# A nanobody against the helices of a VbhA antitoxin domain

A tyrosine on one of the target's helices was the landmark of this binding site, offering a ring to lean against and a hydroxyl for hydrogen bonds. The target was an antitoxin VbhA domain-containing protein from Actinomycetes, and the binder was a nanobody. All structures and effects on binding here were computed from a model's assessment of the interface, not measured.

Target sequence: MTDPMTTRFDIEQRWPELFDGLTETQRWSVAQSLAAAWHEGWEPNRADVANLTEYAGGRIDHAEYIRRSDASSKGTRGSAR

Starting nanobody: QVQLVETGGGLVQPGGSLRLSCTASGFTFSVYDMNWVRQAPGKGLEWLSGIDFINDESYYADSVKGRFTISRDNAKNTLYLQMNSLQPDDTAVYFCAKARAFLFGSYNVDGLDIWGQGTQVTVSS

Predicted structure:
Amino acid sequence: MTDPMTTRFDIEQRWPELFDGLTETQRWSVAQSLAAAWHEGWEPNRADVANLTEYAGGRIDHAEYIRRSDASSKGTRGSAR
Amino acid sequence: QVQLVETGGGLVQPGGSLRLSCTASGFTFSVYDMNWVRQAPGKGLEWLSGIDFINDESYYADSVKGRFTISRDNAKNTLYLQMNSLQPDDTAVYFCAKARAFLFGSYNVDGLDIWGQGTQVTVSS
Repeated sequence: MTDPMTTRFDIEQRWPELFDGLTETQRWSVAQSLAAAWHEGWEPNRADVANLTEYAGGRIDHAEYIRRSDASSKGTRGSAR
Repeated sequence: QVQLVETGGGLVQPGGSLRLSCTASGFTFSVYDMNWVRQAPGKGLEWLSGIDFINDESYYADSVKGRFTISRDNAKNTLYLQMNSLQPDDTAVYFCAKARAFLFGSYNVDGLDIWGQGTQVTVSS
């Protein structure tokens, strides 16, 4: 634990609708990656989470995921890399 | 402590093959994109390949596409690079590198935060 007032990072509680349709394995993988990013200083936001959950769930392909990630990095979230 | 250790480098003749391994410790391997990068003598860093953690999809620089194959084994915390049809221009130090969490378009070295010490690959007759 990195914060005694927080027992765990639970991004699924913030935007639960973004995880709709994901399998339990997909939800675990996404949640763990977002938690790792949060521990590394990422500021949680809906757009980044949606980009990852849509990719994990197959709603966008890898090329579209990368395109959105690059656009986000250049326009607004350079520190997210 | 976070560590990546590459092994499997060596001397090989043109047309030969090598398999590199990279063993990770000190972080949750399975939730990070992983990459291979090389540095030829007197040259800059060249990103070669990456594998995402969500779908295990693989990506390659044009210089190695069709000859190199990246893979990972999360149970062993190990990243692999199978290198076939090696040529003298492939002579370099090969590094594995961990992307920062939550990959954003990492087809280059800018998003890589933890690097191994490298393993030498020499392709010569």

Residues are numbered sequentially along each chain, without an antibody numbering scheme. In the starting model, the binder's CDR2 loop gathered around that tyrosine, Tyr55. From CDR3, Phe102 lay against target Leu34, Ala37, Asp48 and Leu52, while CDR1 reached target Gln32 and Glu40. Each variant was built on the parent sequence, meaning the best design up to that point.

## CDR3 and its neighboring loops

Leu103→His, in CDR3, left predicted affinity about the same. The leucine had only grazed target Tyr65 and Ser69, and the histidine did likewise while also brushing Ser73. With so little contact, the change in polarity probably had little to act on. Leucine stayed.

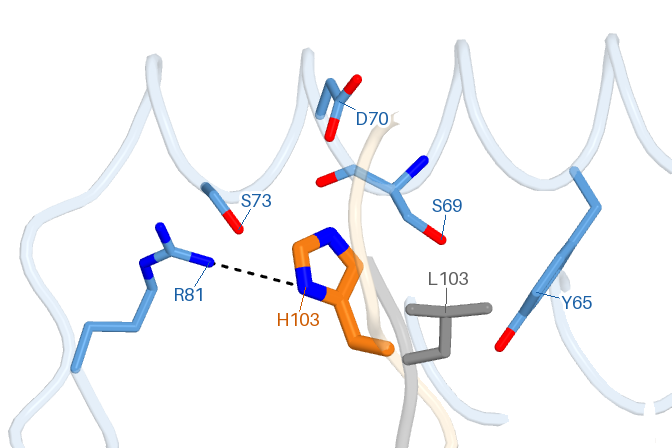
Leu103→His near target Tyr65, Ser69 and Ser73, with the old side chain in gray, the new one in orange and target residues in blue. The close-ups each come from a single predicted structure, whose polar contacts are dashed; the discussion ignores those that don't recur across predictions.

Combining Val31→His in CDR1 with Asp113→Tyr in CDR3 lowered predicted affinity. The valine had rested on target Gln32, and the aspartate had sat near the similarly charged target Glu40. Removing that repulsion could help in principle, but the variant could not be placed reliably, so there were no new contacts to show which substitution was costly.

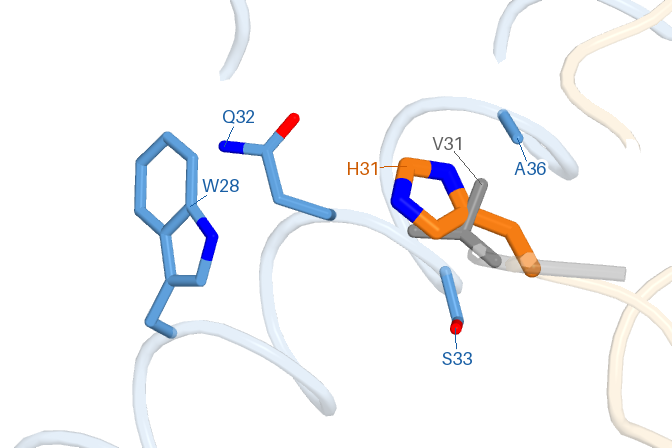
Val31→His beside target Trp28, Gln32, Ser33 and Ala36.

Phe104→Tyr in CDR3 made no appreciable difference to predicted affinity. Both rings lay against target Ser69, and the added hydroxyl found no hydrogen-bond partner on the target. The parent sequence kept its phenylalanine.

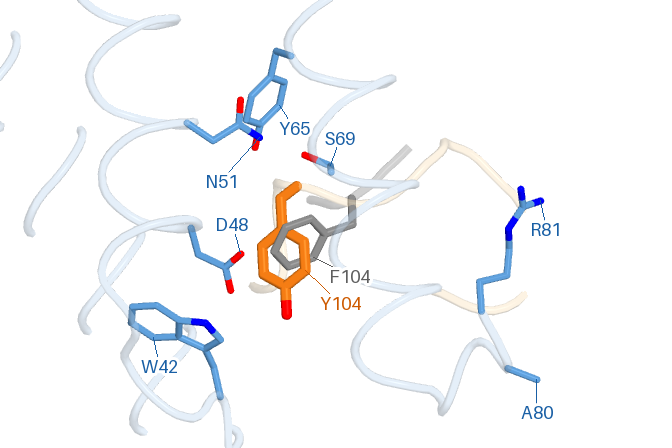
Phe104→Tyr with target Asp48, Tyr65 and Ser69.

## CDR2 and the surface around target Tyr55 and His62

With Asp52→Met in CDR2 and Phe104→Lys in CDR3, predicted affinity held steady. Methionine gave up the aspartate's hydrogen bond to target Tyr55 but still touched that residue, along with His62 and Tyr65. Lysine exchanged contact with target Ser69 for a salt bridge to Asp48. Elsewhere, new packing by binder Phe53 and Glu57 came with lost hydrogen bonds from Asn55 and Tyr107. Gains and losses may have cancelled, and neither substitution was kept.

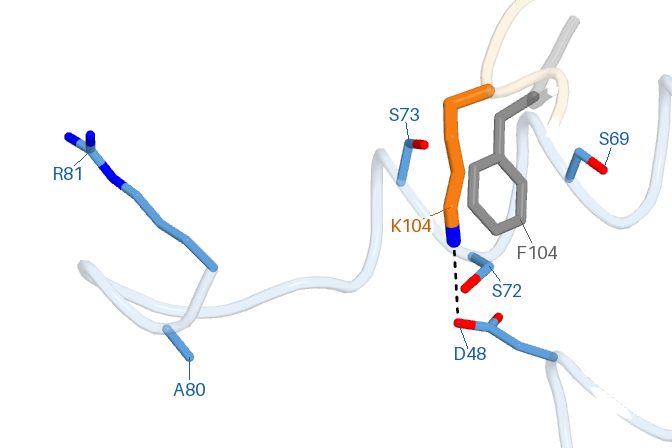
Phe104→Lys with target Asp48, Ser69, Ser72 and Ser73.

Tyr59→Val in CDR2 raised predicted affinity, and this variant became the parent sequence. The tyrosine had pressed against target His62, which the shorter valine hardly reached. Binder Glu57 now settled against His62, while binder Ile54 lost touch with target Val30. One reading is that removing the bulky ring let its neighbors fit around the histidine more comfortably.

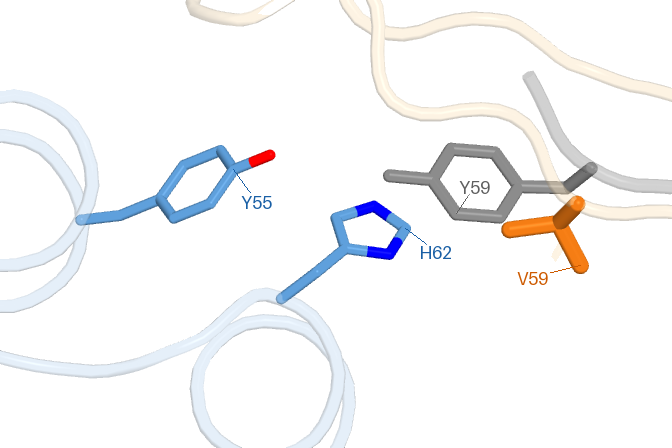
Tyr59→Val beside target Tyr55 and His62.

Tyr107→Met in CDR3 gave lower predicted affinity. The tyrosine had covered target His62 and Ile66, whereas methionine only skimmed His62. Binder Phe102 also came away from target Ala37 and Trp42, and binder Tyr32 from target Ala36. A broad, rigid ring may brace this loop in a way that a flexible chain cannot.

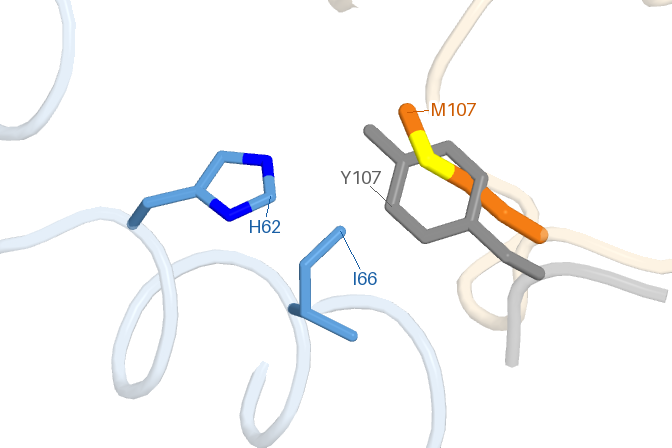
Tyr107→Met beside target His62 and Ile66.

The CDR3 pair Arg100→Asp and Phe104→Val sent predicted affinity much lower. The arginine had made glancing contact with target Glu40, and the phenylalanine had rested on target Ser69. No dependable binding arrangement emerged for the variant. Putting a negative charge near Glu40 was a plausible liability, as was shrinking the ring to a small branched group, but their effects could not be separated.

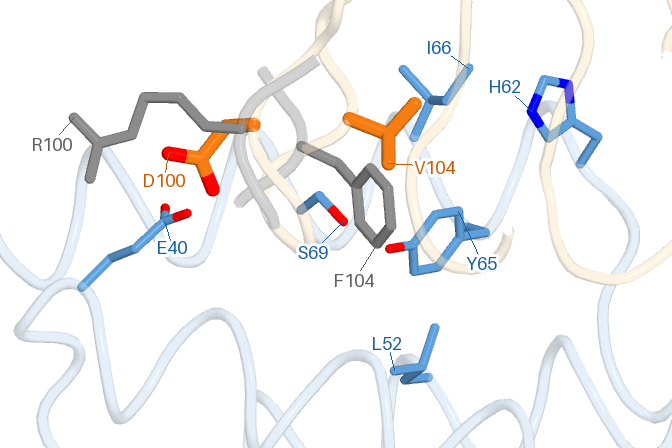
Arg100→Asp and Phe104→Val with target Glu40, Tyr65 and Ser69.

When Val59→Tyr in CDR2 was paired with Val109→Ala in CDR3, predicted affinity fell sharply. The first substitution restored the large ring near target His62, and the second trimmed a residue with no consistent target contact. The modelled complex was too uncertain to interpret. Tyrosine had already fared worse than valine at binder position 59, though Val109 might also have supported the loop's shape.

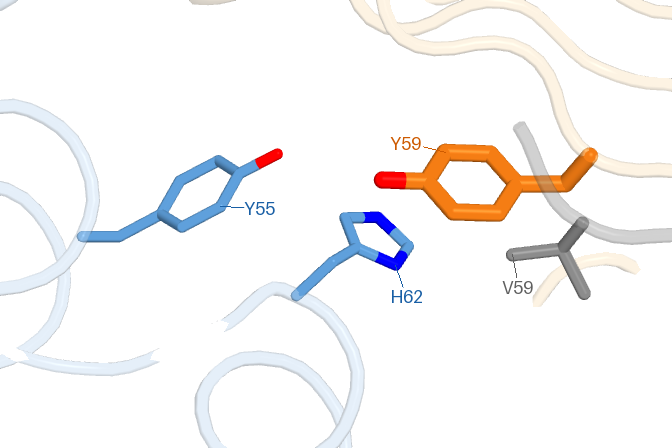
Val59→Tyr beside target Tyr55 and His62.

Asp52→Leu in CDR2 produced a much lower predicted affinity. Leucine touched target Tyr55 and His62 but could not replace the aspartate's hydrogen bond to Tyr55. Binder Glu57 gained a bond to that tyrosine, while binder Asn55 stopped leaning on it and binder Val31 left target Trp28. A branched hydrocarbon may fit poorly in this polar cluster. The lost bond was unlikely to be the whole story, since flexible methionine had been tolerated alongside Phe104→Lys.

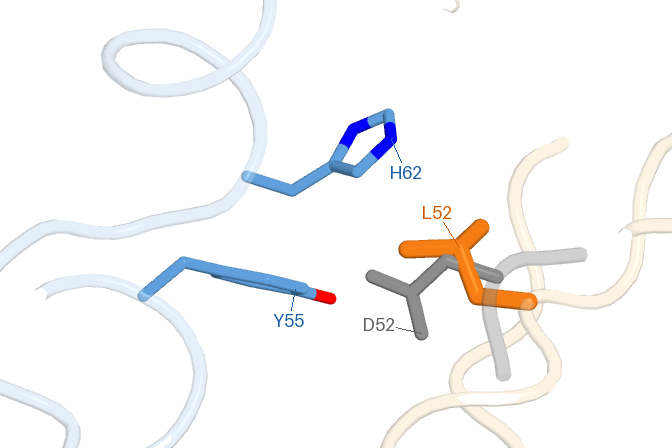
Asp52→Leu with target Tyr55 and His62.

After Ile54→Val in CDR2, predicted affinity was higher, and the substitution joined Val59 in the parent sequence. Valine, shorter by one carbon, kept the contacts with target Tyr55 and Ala56 and gave up the one with Leu52. Next door, binder Asn55 gained a hydrogen bond to the backbone of target Tyr55. The smaller side chain may have let the loop sit more snugly on the helix.

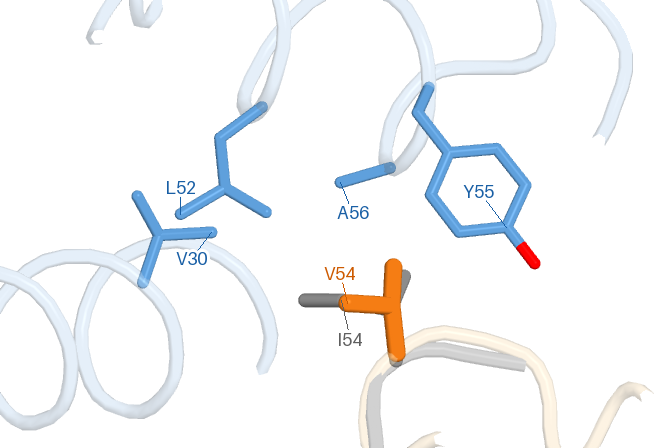
Ile54→Val among target Val30, Leu52, Tyr55 and Ala56.

Glu57→Ile, also in CDR2, left predicted affinity essentially unchanged and was not adopted. Isoleucine lay against target His62 as glutamate had, suggesting that this contact did not need a negative charge. Binder Tyr107 gained packing and a hydrogen bond with the same histidine, while binder Asp52 lost its bond to it.

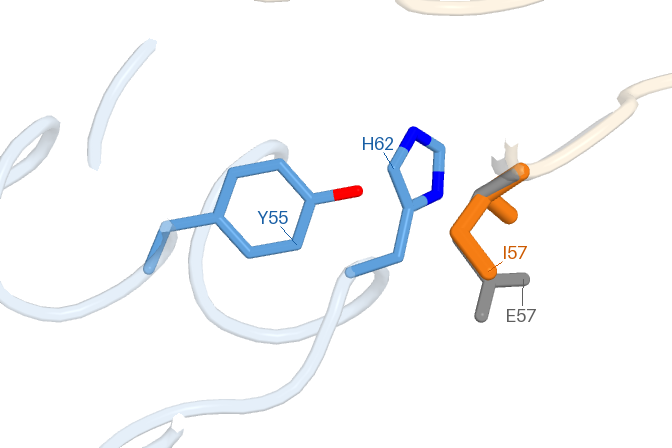
Glu57→Ile beside target Tyr55 and His62.

Making Asp52→Thr and Val59→Leu together in CDR2 lowered predicted affinity greatly. The parent's aspartate had hydrogen-bonded to target Tyr55 and His62. Threonine kept the bond to Tyr55 but merely rested against His62, which the longer leucine now touched firmly too. Binder Glu57 left His62 and bonded to target Tyr55. Crowding around the histidine could explain the drop, which came despite new contacts from binder Phe102, but neither substitution could be blamed alone.

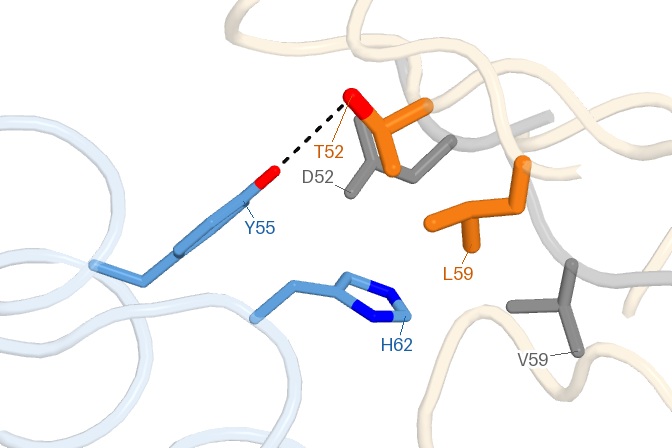
Asp52→Thr and Val59→Leu with target Tyr55 and His62.

The Glu57→Asp variant roughly matched the parent sequence in predicted affinity. The shorter acid stayed against target His62 and added a hydrogen bond to Tyr55. Binder Tyr107 also engaged His62, and binder Phe104 reached target Ser73. The contacts did not explain why these additions brought no benefit, and glutamate remained.

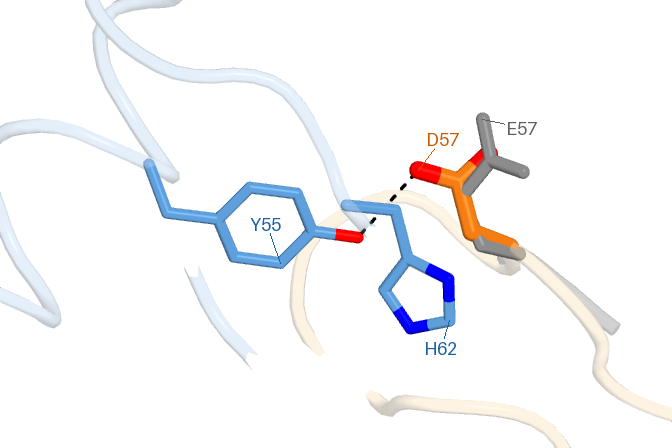
Glu57→Asp beside target Tyr55 and His62.

## Across the site, from target Ser29 to Arg77

Phe53→Pro in CDR2 led to far lower predicted affinity. The phenylalanine had spread over target Ser29 and Ser33, which proline scarcely reached. The nanobody shifted, losing the contact of its Val31 with target Trp28 and the bond from its Asp52 to target His62, although its Tyr32 and Tyr107 gained contacts. Proline both removes the aromatic surface and constrains the backbone, and either could have unsettled the loop.

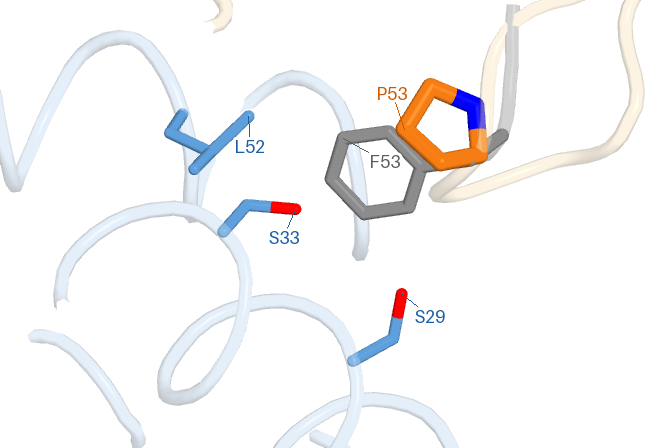
Phe53→Pro with target Ser29, Ser33 and Leu52.

With Ser106→Tyr in CDR3, predicted affinity stayed about level. Serine had hydrogen-bonded to target Asp70 through its side chain and backbone, whereas tyrosine leaned on target Arg77. Binder Phe104 also met Arg77, and binder Phe102 lost contact with target Ala37. This looked like an even trade, and serine was retained.

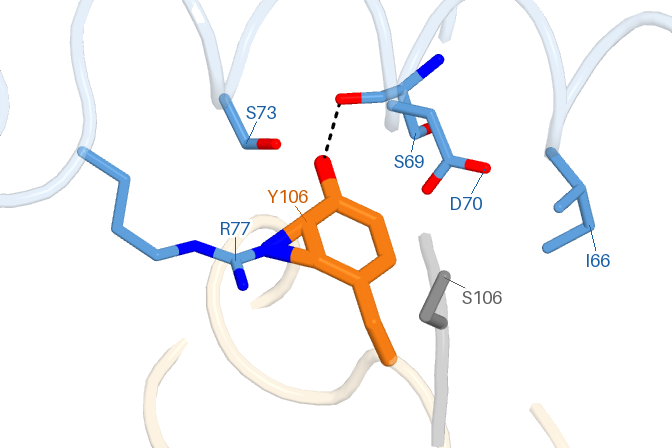
Ser106→Tyr near target Asp70, Ser73 and Arg77.

Ala101→Val in CDR3 reduced predicted affinity. Alanine had nestled against target Ala36 and Ala37, with its backbone hydrogen-bonded to Glu40. Valine kept only the Ala37 contact, and new interactions between binder Val31 and target Ser33 evidently did not compensate. A side chain that branches right beside the backbone may be awkward so close to the helix.

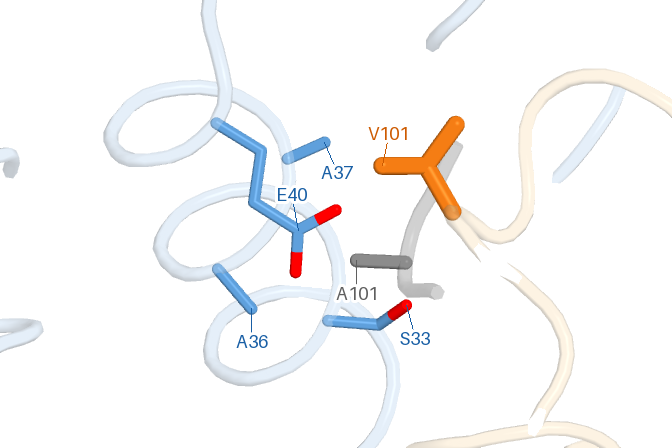
Ala101→Val against target Ser33, Ala36, Ala37 and Glu40.

Ser106→Ala in CDR3 had no clear effect on predicted affinity and was not carried forward. Alanine lost the hydrogen bonds to target Asp70 and kept only a faint touch. Together with the tyrosine result, this suggested that those bonds contributed little, as often happens when water can satisfy the same polar groups.

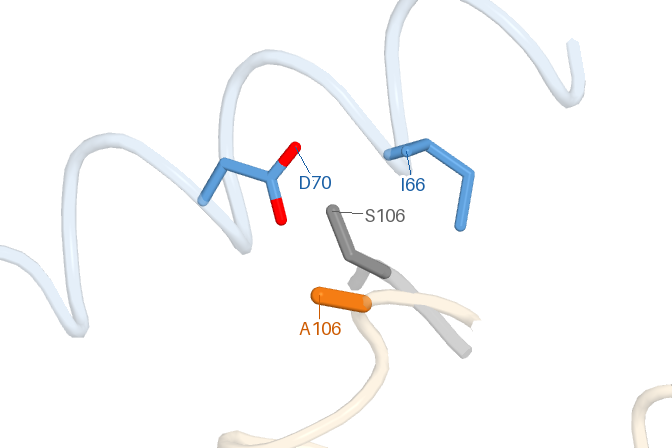
Ser106→Ala near target Ile66 and Asp70.

For Val54→Tyr in CDR2, predicted affinity was much lower. Tyrosine kept the contacts with target Tyr55 and Ala56, reached Ser29, and hydrogen-bonded to Gln26 and the Ala56 backbone. Binder Lys98 even gained a salt bridge to target Glu40. However, binder Phe53 lost target Ser29, binder Val31 lost target Trp28, and binder Asp52 lost its bond to target His62. The large ring probably made its new contacts at the expense of its neighbors' fit.

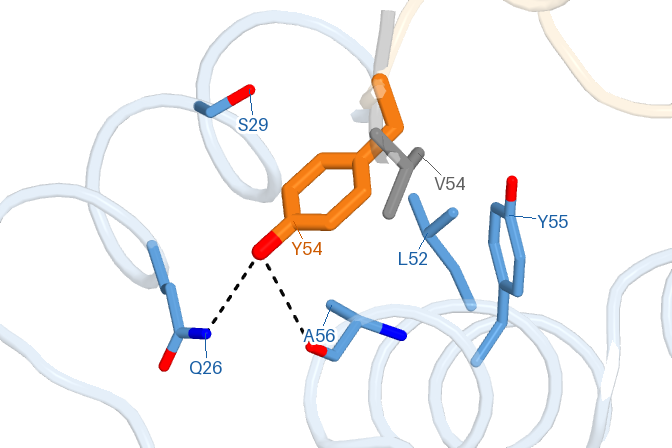
Val54→Tyr among target Gln26, Ser29, Tyr55 and Ala56.

Glu57→Tyr in CDR2 together with Ala101→His in CDR3 gave higher predicted affinity, and both were kept. Tyrosine took over the contact with target His62, where an aromatic ring can offer a broad surface. Histidine touched target Ala37 but, like valine before it, lost Ala36 and the backbone bond to Glu40. Binder Phe102, Phe104 and Tyr107 gained contact with target Asp48, Arg77 and His62, respectively, while binder Asp52 lost its bond to His62. Better seating of CDR3 may explain the gain, but neither substitution was tested alone.

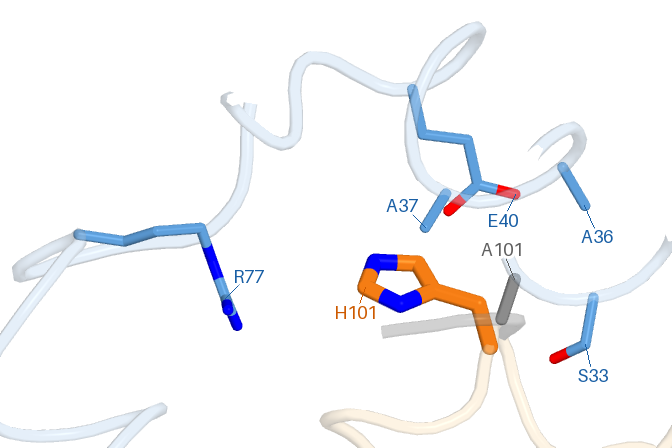
Ala101→His with target Ala36, Ala37, Glu40 and Arg77.

## The whole interface

That variant was the best design overall. It carried Ile54→Val, Glu57→Tyr, Tyr59→Val and Ala101→His, with a confidently modelled interface and a predicted affinity far higher than that of the starting nanobody.

Final nanobody: QVQLVETGGGLVQPGGSLRLSCTASGFTFSVYDMNWVRQAPGKGLEWLSGIDFVNDYSVYADSVKGRFTISRDNAKNTLYLQMNSLQPDDTAVYFCAKARHFLFGSYNVDGLDIWGQGTQVTVSS

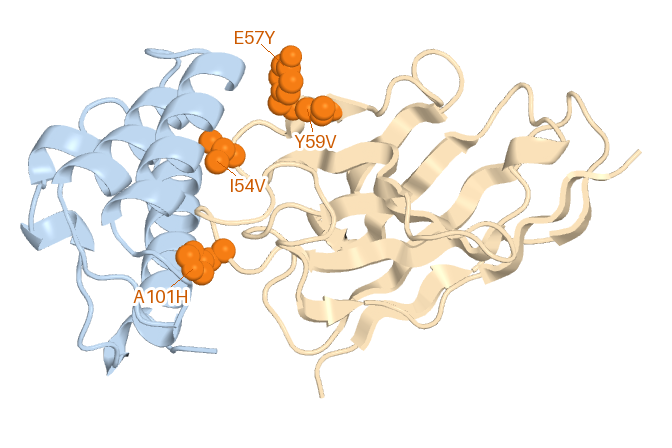
The final complex, with the target in pale blue, the binder in pale orange and the side chains that differ from the start as orange spheres.

The predictions favored a close-fitting CDR2 around target Tyr55 and His62. On the binder, that meant aspartate at 52 to hydrogen-bond with the tyrosine, asparagine at 55 to reach its backbone, and compact valines at 54 and 59. Binder position 57 was more permissive, accepting either acid, isoleucine or, in company with His101, tyrosine.

Aromatic side chains carried much of the remaining modelled interface. Binder Phe53 covered target Ser29, Ser33 and Leu52, binder Tyr107 covered target His62 and Ile66, and replacing either ring lowered predicted affinity. Binder Phe102, never substituted, sat among target Leu34, Ala37, Trp42, Asp48 and Leu52, while Val31 and Tyr32 of CDR1 lined the target helix from Trp28 to Ala36. Binder positions 103 and 106 tolerated the changes tried, and 104 accepted either phenylalanine or tyrosine.

The predictions argued against leucine at binder position 52, proline at 53, a bulky ring at 54, valine at 101 and methionine at 107. Less certainly, since they came in paired substitutions, they also discouraged leucine at 59 and an acid at 100 near target Glu40. Extra contacts were an unreliable guide on this surface, where trimming a CDR2 side chain could raise predicted affinity and adding hydrogen bonds often did not.